The target was a PRC-barrel domain-containing protein from Halobacteriales, possibly represented here by a single domain.

Target sequence: MVAQFTDRHLGKRVVDHNGVEVGTVDDVRNGDLYVKVGPDADSETLSELHWDGTVNKEVHRLPDQYVSDITDTTVRITI

Starting antibody Fv: VH: QVQLQQSGDDLVKPGASVKLSCKASGYTFTKYAIDWIKQRPGQGLEWIGRIDPFDGYTYYNEIFKGKATLTVDISSSTAYIQLSSLSSEDSAVYFCARLGYGIYGLAYWGQGTSVTVSS VL: DIQMTQSPASLSASVGETVTITCRTSGDIGILLAWYQQKQGKSPQLLVYNANKLVDGVPSRFSGSGSVTQYTLKISSLQPEDFGNYYCQHFKSNPTTFGGGTKVEIK

The predicted pose of the binder on its target:
């Protein structure tokens, strides 16, 4: 899926395929979703997204290749 | 604390439908997905699917698409599975289950509901 | 879909013996594996999560190990209450399937 996301997705939950919340959409820049990582995010999911690097930042770009679906409330990812 | 209380056992006729319930308590219902698992007599565990109670979003094992329909009622903190077009292969115990906090493992299980499809 | 091959399908052992149950996966699942014990007529109970972490209250004679595609559950010094069925489950991708099960019986 090649997606150009809009700010209508701001504030949506980001949830992995096991139903675990990873974070929330914090920003949309140049058609990309930026996710603020939540307290319940699983370390394996963060590693797969490359959000567990040596720089401790709370907001990360979500590559569109991981987005499997977006509903009115939720962005779902494949990992 | 966390409890998943399932509905009572059912005896049903072939071709009918049945709707089983799983009432959750002891946690915020919309924070965790509910998994459904089938176990035929003397057989192993089969994952049916998962529902996110927050918005009702579902994942299905492909072999159960068209057989099982997962829903939730947030106001009663209850998840449901509807099984359609019942046949003898649907005779089984059906469990609901939920992940433990911060882990990959189903830490909380309902007691199971036995469905028997009589010929 | 990731296939789960659990072995053996059944085993017989005496109290005090050590037994090992194996789960092999068709793809890399990392640490996303759980082990369950199920007694006759009861719901499964989680024993091990994240491949090698023991649930609080589970006896230390249970241990999980493995990575990538091969995982084991070891029961040291088998006790009478350990007889029953054991299942692995992966959480890498949907469907999050179970292994075929291992029945552990008293010899």

The site spanned a strand surface bearing Arg13, Asp69, Thr71 and Arg76, a loop containing His17 and Asn18, and an acidic stretch from Asp40 to Glu48. Target residues carry no prefix, whereas H: and L: mark the antibody's heavy and light chains, each numbered sequentially. All structures and outcomes were computed by a predictive model rather than measured.

Initially, CDR-H2 covered the strands, with H:Asp52 salt-bridging both arginines. H:Arg50 and CDR-L3 held the His17 loop, while CDR-H3 and L:Leu32 met the acidic stretch.

## Design 1: H:Gly102 and L:Ser93

The form with histidine in place of H:Gly102 and lysine in place of L:Ser93 was predicted to perform better against the target than the starting antibody. In CDR-H3, histidine rested against Asp40, where glycine had made no steady contact. In CDR-L3, lysine only grazed His17, losing serine's backbone hydrogen bond. H:Tyr101 also lost its hydrogen bond to Asp40, and H:Tyr104 its packing against Asn18. Neither substitution could be credited alone, and both were kept in the new parent, the best design so far.

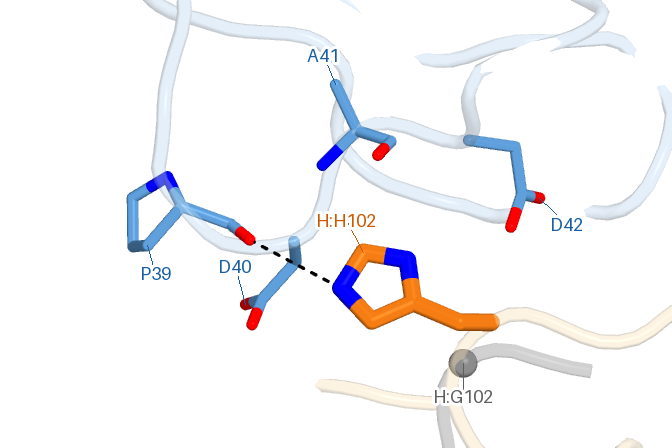
Histidine (orange) in place of H:Gly102 (gray), with target Pro39, Asp40, Ala41 and Asp42 in blue. The close-ups each come from a single predicted structure, whose polar contacts are dashed; the text follows the consensus of the predictions, so the two can differ.

## Design 2: H:Tyr104

With lysine in place of H:Tyr104, predicted binding was stronger. Tyrosine had hydrogen-bonded to Asp42 and Thr45 and lain against Asp42 and Glu44. Lysine retained the Asp42 packing and Thr45 bond, and its positive charge plausibly suited this acidic stretch. Although CDR-L3 lost some contacts with His17 and Asn18, this design became the parent.

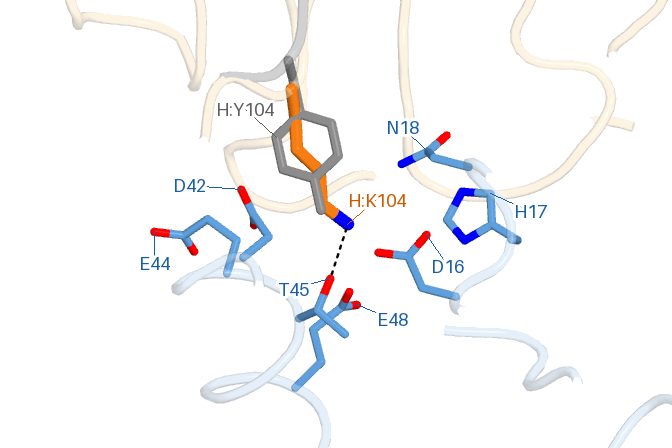
Lysine in place of H:Tyr104, with target Asp16, Asp42, Glu44, Thr45 and Glu48.

## Design 3: L:Asn50

For isoleucine in place of L:Asn50, the finding was that modelled binding improved. Both residues met Glu44 from CDR-L2, but isoleucine may have better matched the nonpolar stem of that glutamate. Elsewhere, H:Lys104 gained a salt bridge to Asp16, and L:Ile31 lost contact with Glu44. The substitution was carried forward.

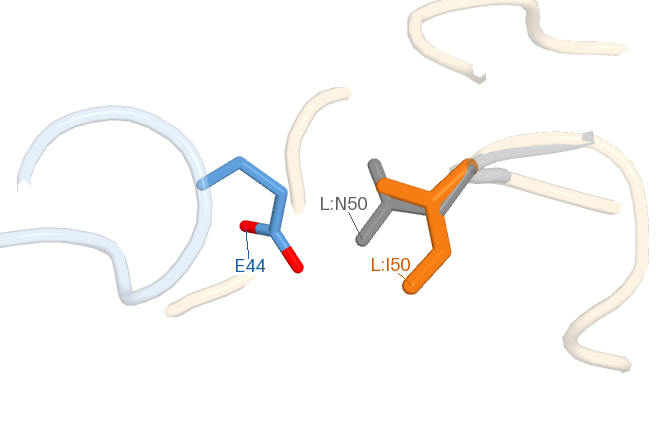
Isoleucine in place of L:Asn50, with target Glu44.

## Design 4: H:Phe54

The affinity of the variant with leucine in place of H:Phe54 was predicted to sink far below the parent's. This CDR-H2 ring had lain against both Arg13 and Thr73, whereas leucine reached only Arg13. L:Asn94 also lost its packing against His17. A branched side chain apparently covered this surface less well than a flat ring, and phenylalanine was retained.

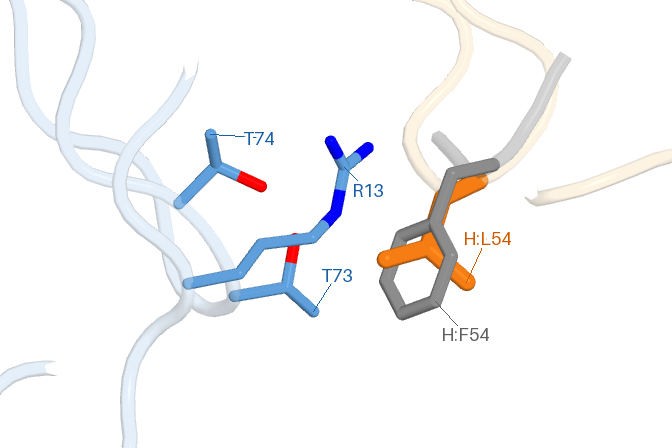
Leucine in place of H:Phe54, with target Arg13, Thr73 and Thr74.

## Design 5: H:Phe54

For aspartate in place of H:Phe54, the model expected binding to fall. Aspartate still touched Arg13 and added a salt bridge to it, but the Thr73 contact disappeared, as did the hydrogen bond from H:Asp55 to Thr73. Charge pairing seemed to compensate only partly for the missing ring. The parent was unchanged.

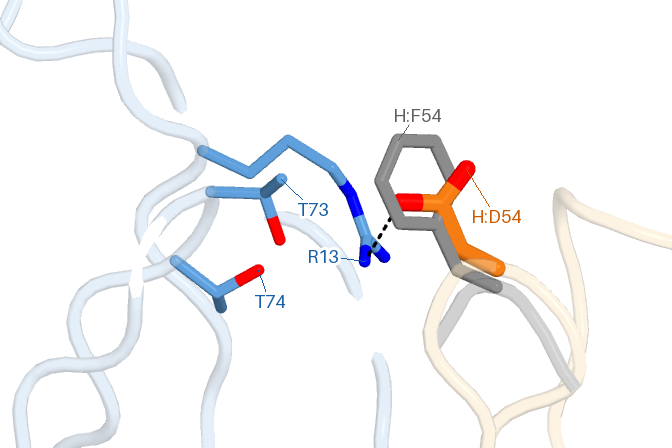
Aspartate in place of H:Phe54, with target Arg13, Thr73 and Thr74.

## Design 6: H:Tyr59 and L:Ile50

The binder was modified with methionine in place of H:Tyr59 and valine in place of L:Ile50, and its computed affinity fell. Tyrosine had hydrogen-bonded to Arg76 from CDR-H2; methionine, lacking a hydroxyl, merely brushed His17. Valine preserved isoleucine's contact with Glu44. The lost hydrogen bond was a plausible cause, but the substitutions were not tested separately, and neither was kept.

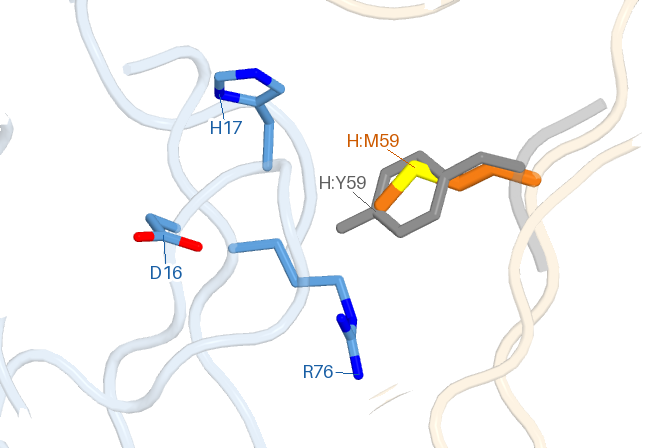
Methionine in place of H:Tyr59, with target Asp16, His17 and Arg76.

## Design 7: H:Leu99

Against the target, the form with tyrosine in place of H:Leu99 was predicted to perform far worse than the parent. Leucine in CDR-H3 had nestled against Asn18, but with tyrosine the antibody could not be placed reliably. The larger ring may have been too bulky, although no contacts were available to confirm this. Leucine stayed.

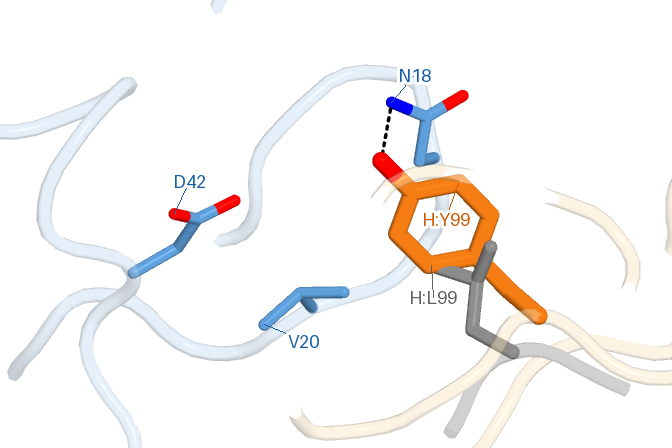
Tyrosine in place of H:Leu99, with target Asn18, Val20 and Asp42.

## Design 8: H:Phe54

With tyrosine in place of H:Phe54, predicted binding was about the same. Tyrosine reproduced the packing against both Arg13 and Thr73, which leucine and aspartate had not. This suggested that the aromatic ring mattered and that an added hydroxyl was tolerated. The parent kept phenylalanine.

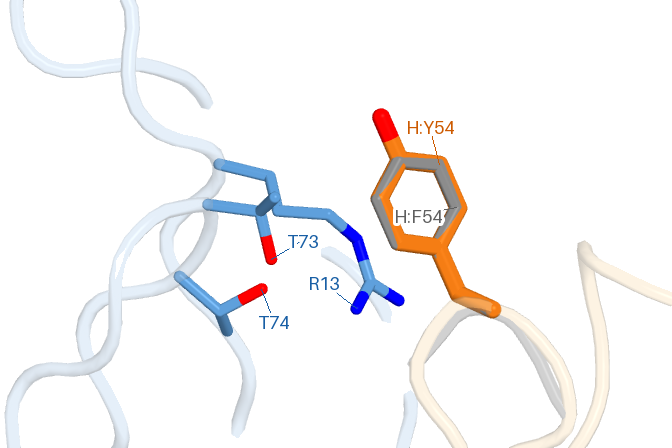
Tyrosine in place of H:Phe54, with target Arg13, Thr73 and Thr74.

## Design 9: H:His102 and H:Lys104

For tyrosine in place of H:His102 together with arginine in place of H:Lys104, the upshot was that modelled binding deteriorated sharply. In the parent, histidine hydrogen-bonded to the backbones of Pro39 and Ala41; tyrosine kept the Pro39 bond and Asp40 packing but lost Ala41. Arginine preserved lysine's interactions with Asp42 and Thr45, but exchanged the Asp16 salt bridge for one with Glu48 and no longer touched Glu44. Larger side chains may have fitted poorly despite the conserved charge, though either substitution could have been responsible. Both were discarded.

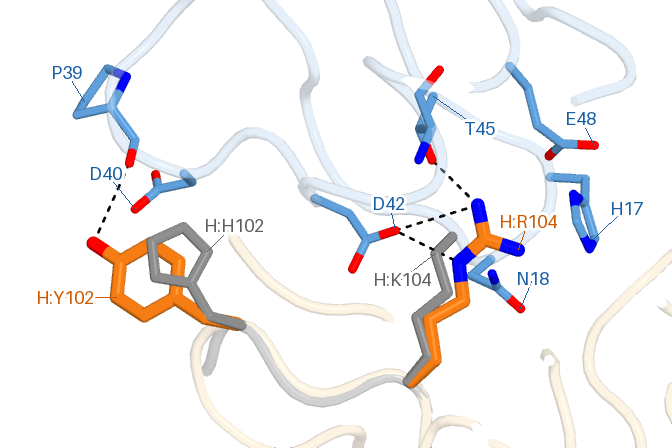
Tyrosine in place of H:His102 and arginine in place of H:Lys104, with target Pro39, Asp40, Asp42, Thr45 and Glu48.

## Design 10: L:Thr96

The variant with glutamine in place of L:Thr96 had an expected affinity below the parent's. Threonine in CDR-L3 had only skimmed His17 and Asn18, and the longer glutamine formed a hydrogen bond to Asn18. However, L:Asn94 lost its hydrogen bond and packing with His17, and H:Lys104 lost its Asp16 salt bridge. The new bond apparently cost more than it supplied, and threonine remained.

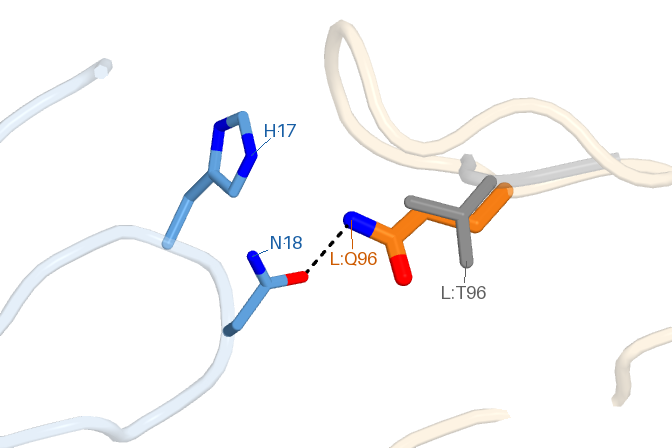
Glutamine in place of L:Thr96, with target His17 and Asn18.

## Design 11: H:Asp55 and H:Tyr57

For glycine in place of H:Asp55 and asparagine in place of H:Tyr57, the model expected binding to fall steeply. Aspartate had hydrogen-bonded to Thr73 and Thr74 and formed a salt bridge with Arg76. Tyrosine had hydrogen-bonded to Asp69 while covering Asp69, Thr71 and Arg76. Without these CDR-H2 side chains, no dependable binding arrangement emerged. This design could not apportion the loss between them, and it was set aside.

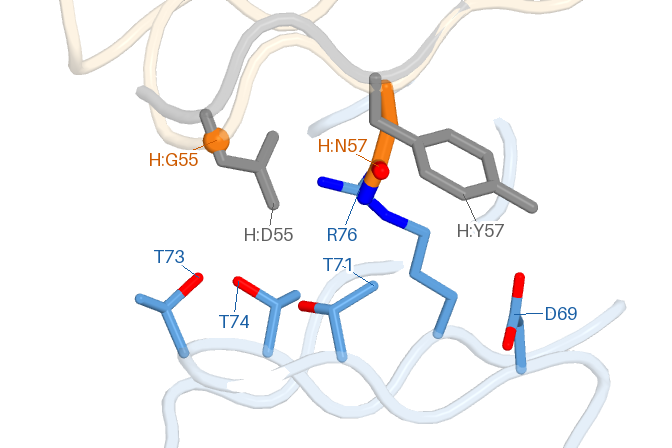
Glycine in place of H:Asp55 and asparagine in place of H:Tyr57, overlaid on the parent's pose with target Asp69, Thr71, Thr73, Thr74 and Arg76.

## Design 12: L:Phe91

The binder received glycine in place of L:Phe91, and its computed affinity held roughly steady. This CDR-L3 position hydrogen-bonded to His17 through its backbone both before and after, which probably explained why the ring was dispensable. With no clear gain, the parent was retained.

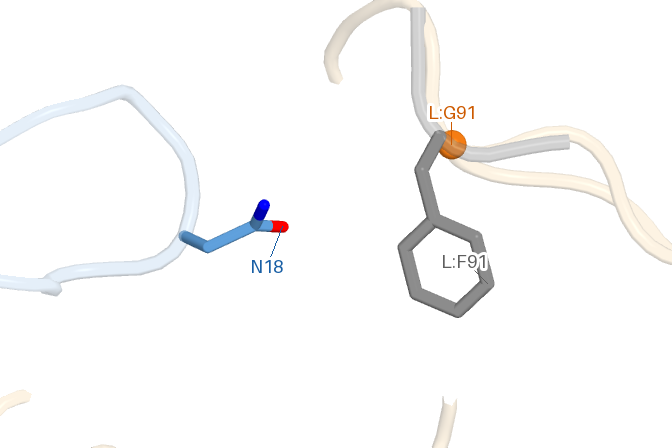
Glycine in place of L:Phe91, with target Asn18.

## Design 13: H:Tyr57

The form with isoleucine in place of H:Tyr57 was predicted to perform far worse against the target than the parent. Its placement was too uncertain to assign contacts. Hydrophobic bulk alone seemed unable to replace a ring that spanned Asp69, Thr71 and Arg76 and offered a hydrogen bond. Isoleucine was not adopted.

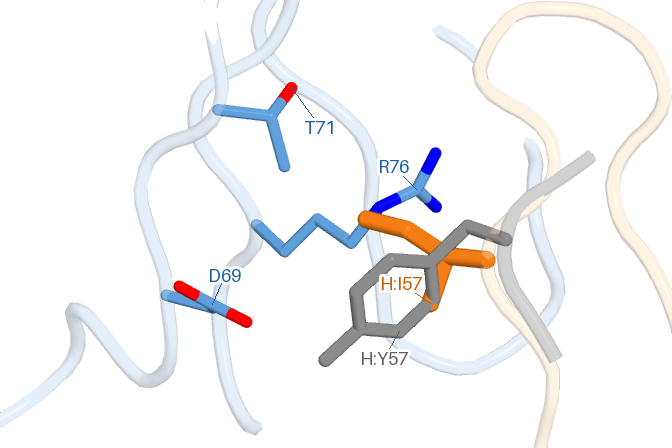
Isoleucine in place of H:Tyr57, overlaid on the parent's pose with target Asp69, Thr71 and Arg76.

## Design 14: H:Tyr57

With asparagine alone in place of H:Tyr57, predicted binding was much weaker. The complex could not be modelled with confidence even though H:Asp55 was intact. The short amide presumably lacked tyrosine's reach and packing surface, and it was rejected. This substitution sufficed for a loss like that of design 11, leaving the effect of that design's glycine unknown.

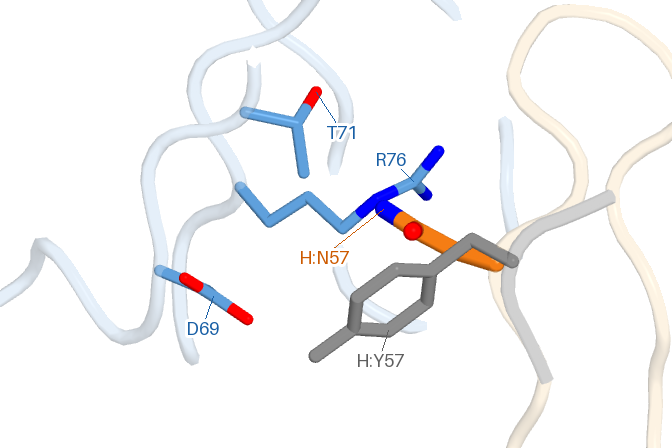
Asparagine in place of H:Tyr57, overlaid on the parent's pose with target Asp69, Thr71 and Arg76.

## Design 15: H:Tyr57

For aspartate in place of H:Tyr57, the result was that modelled binding deteriorated greatly. Again, no reliable arrangement was found. Aspartate could in principle have paired with Arg76, but it removed the ring and may have repelled Asp69. Tyrosine was kept.

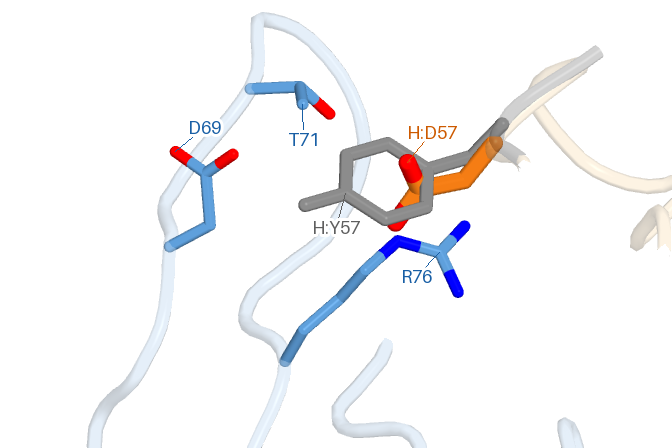
Aspartate in place of H:Tyr57, overlaid on the parent's pose with target Asp69, Thr71 and Arg76.

## Overall design and target preferences

Design 3 was the best overall, with predicted binding far better than the starting antibody's. It carried H:His102, H:Lys104, L:Ile50 and L:Lys93.

Final sequence: VH: QVQLQQSGDDLVKPGASVKLSCKASGYTFTKYAIDWIKQRPGQGLEWIGRIDPFDGYTYYNEIFKGKATLTVDISSSTAYIQLSSLSSEDSAVYFCARLGYHIKGLAYWGQGTSVTVSS VL: DIQMTQSPASLSASVGETVTITCRTSGDIGILLAWYQQKQGKSPQLLVYIANKLVDGVPSRFSGSGSVTQYTLKISSLQPEDFGNYYCQHFKKNPTTFGGGTKVEIK

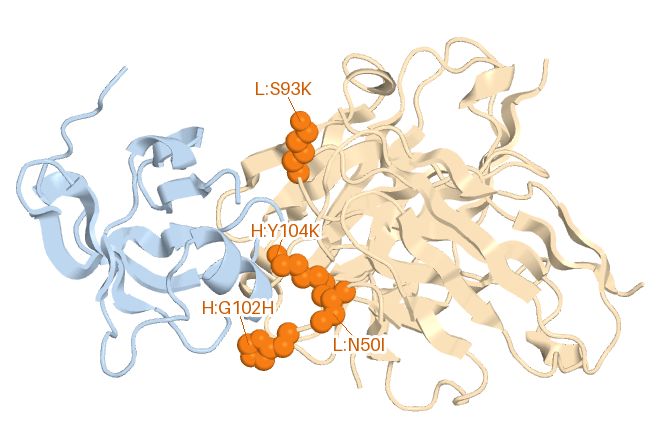
The final complex, with the target pale blue, the binder pale orange and side chains differing from the start as orange spheres.

On the strands, the predictions favored aromatic side chains: H:Tyr57 across Asp69, Thr71 and Arg76, and phenylalanine or tyrosine at H:54 against Arg13 and Thr73. H:Asp52, H:Asp55 and H:Tyr59 supplied polar partners for the arginines, although none was tested alone. Along the acidic stretch, the predictions favored H:Lys104 and nonpolar L:Ile50, accompanied by H:His102, whose own contribution was never isolated. At the His17 loop, they favored keeping H:Leu99 and the small L:Thr96, amid hydrogen bonds from H:Arg50, L:Asn94 and the backbone of L:91, whose side chain was expendable.

The predictions argued against removing the ring at H:54 or H:57, and against the larger residues tried at H:99, at L:96, and jointly at H:102 and H:104. A new salt bridge or hydrogen bond brought no predicted benefit at H:54 or L:96, where it came at the expense of existing contacts.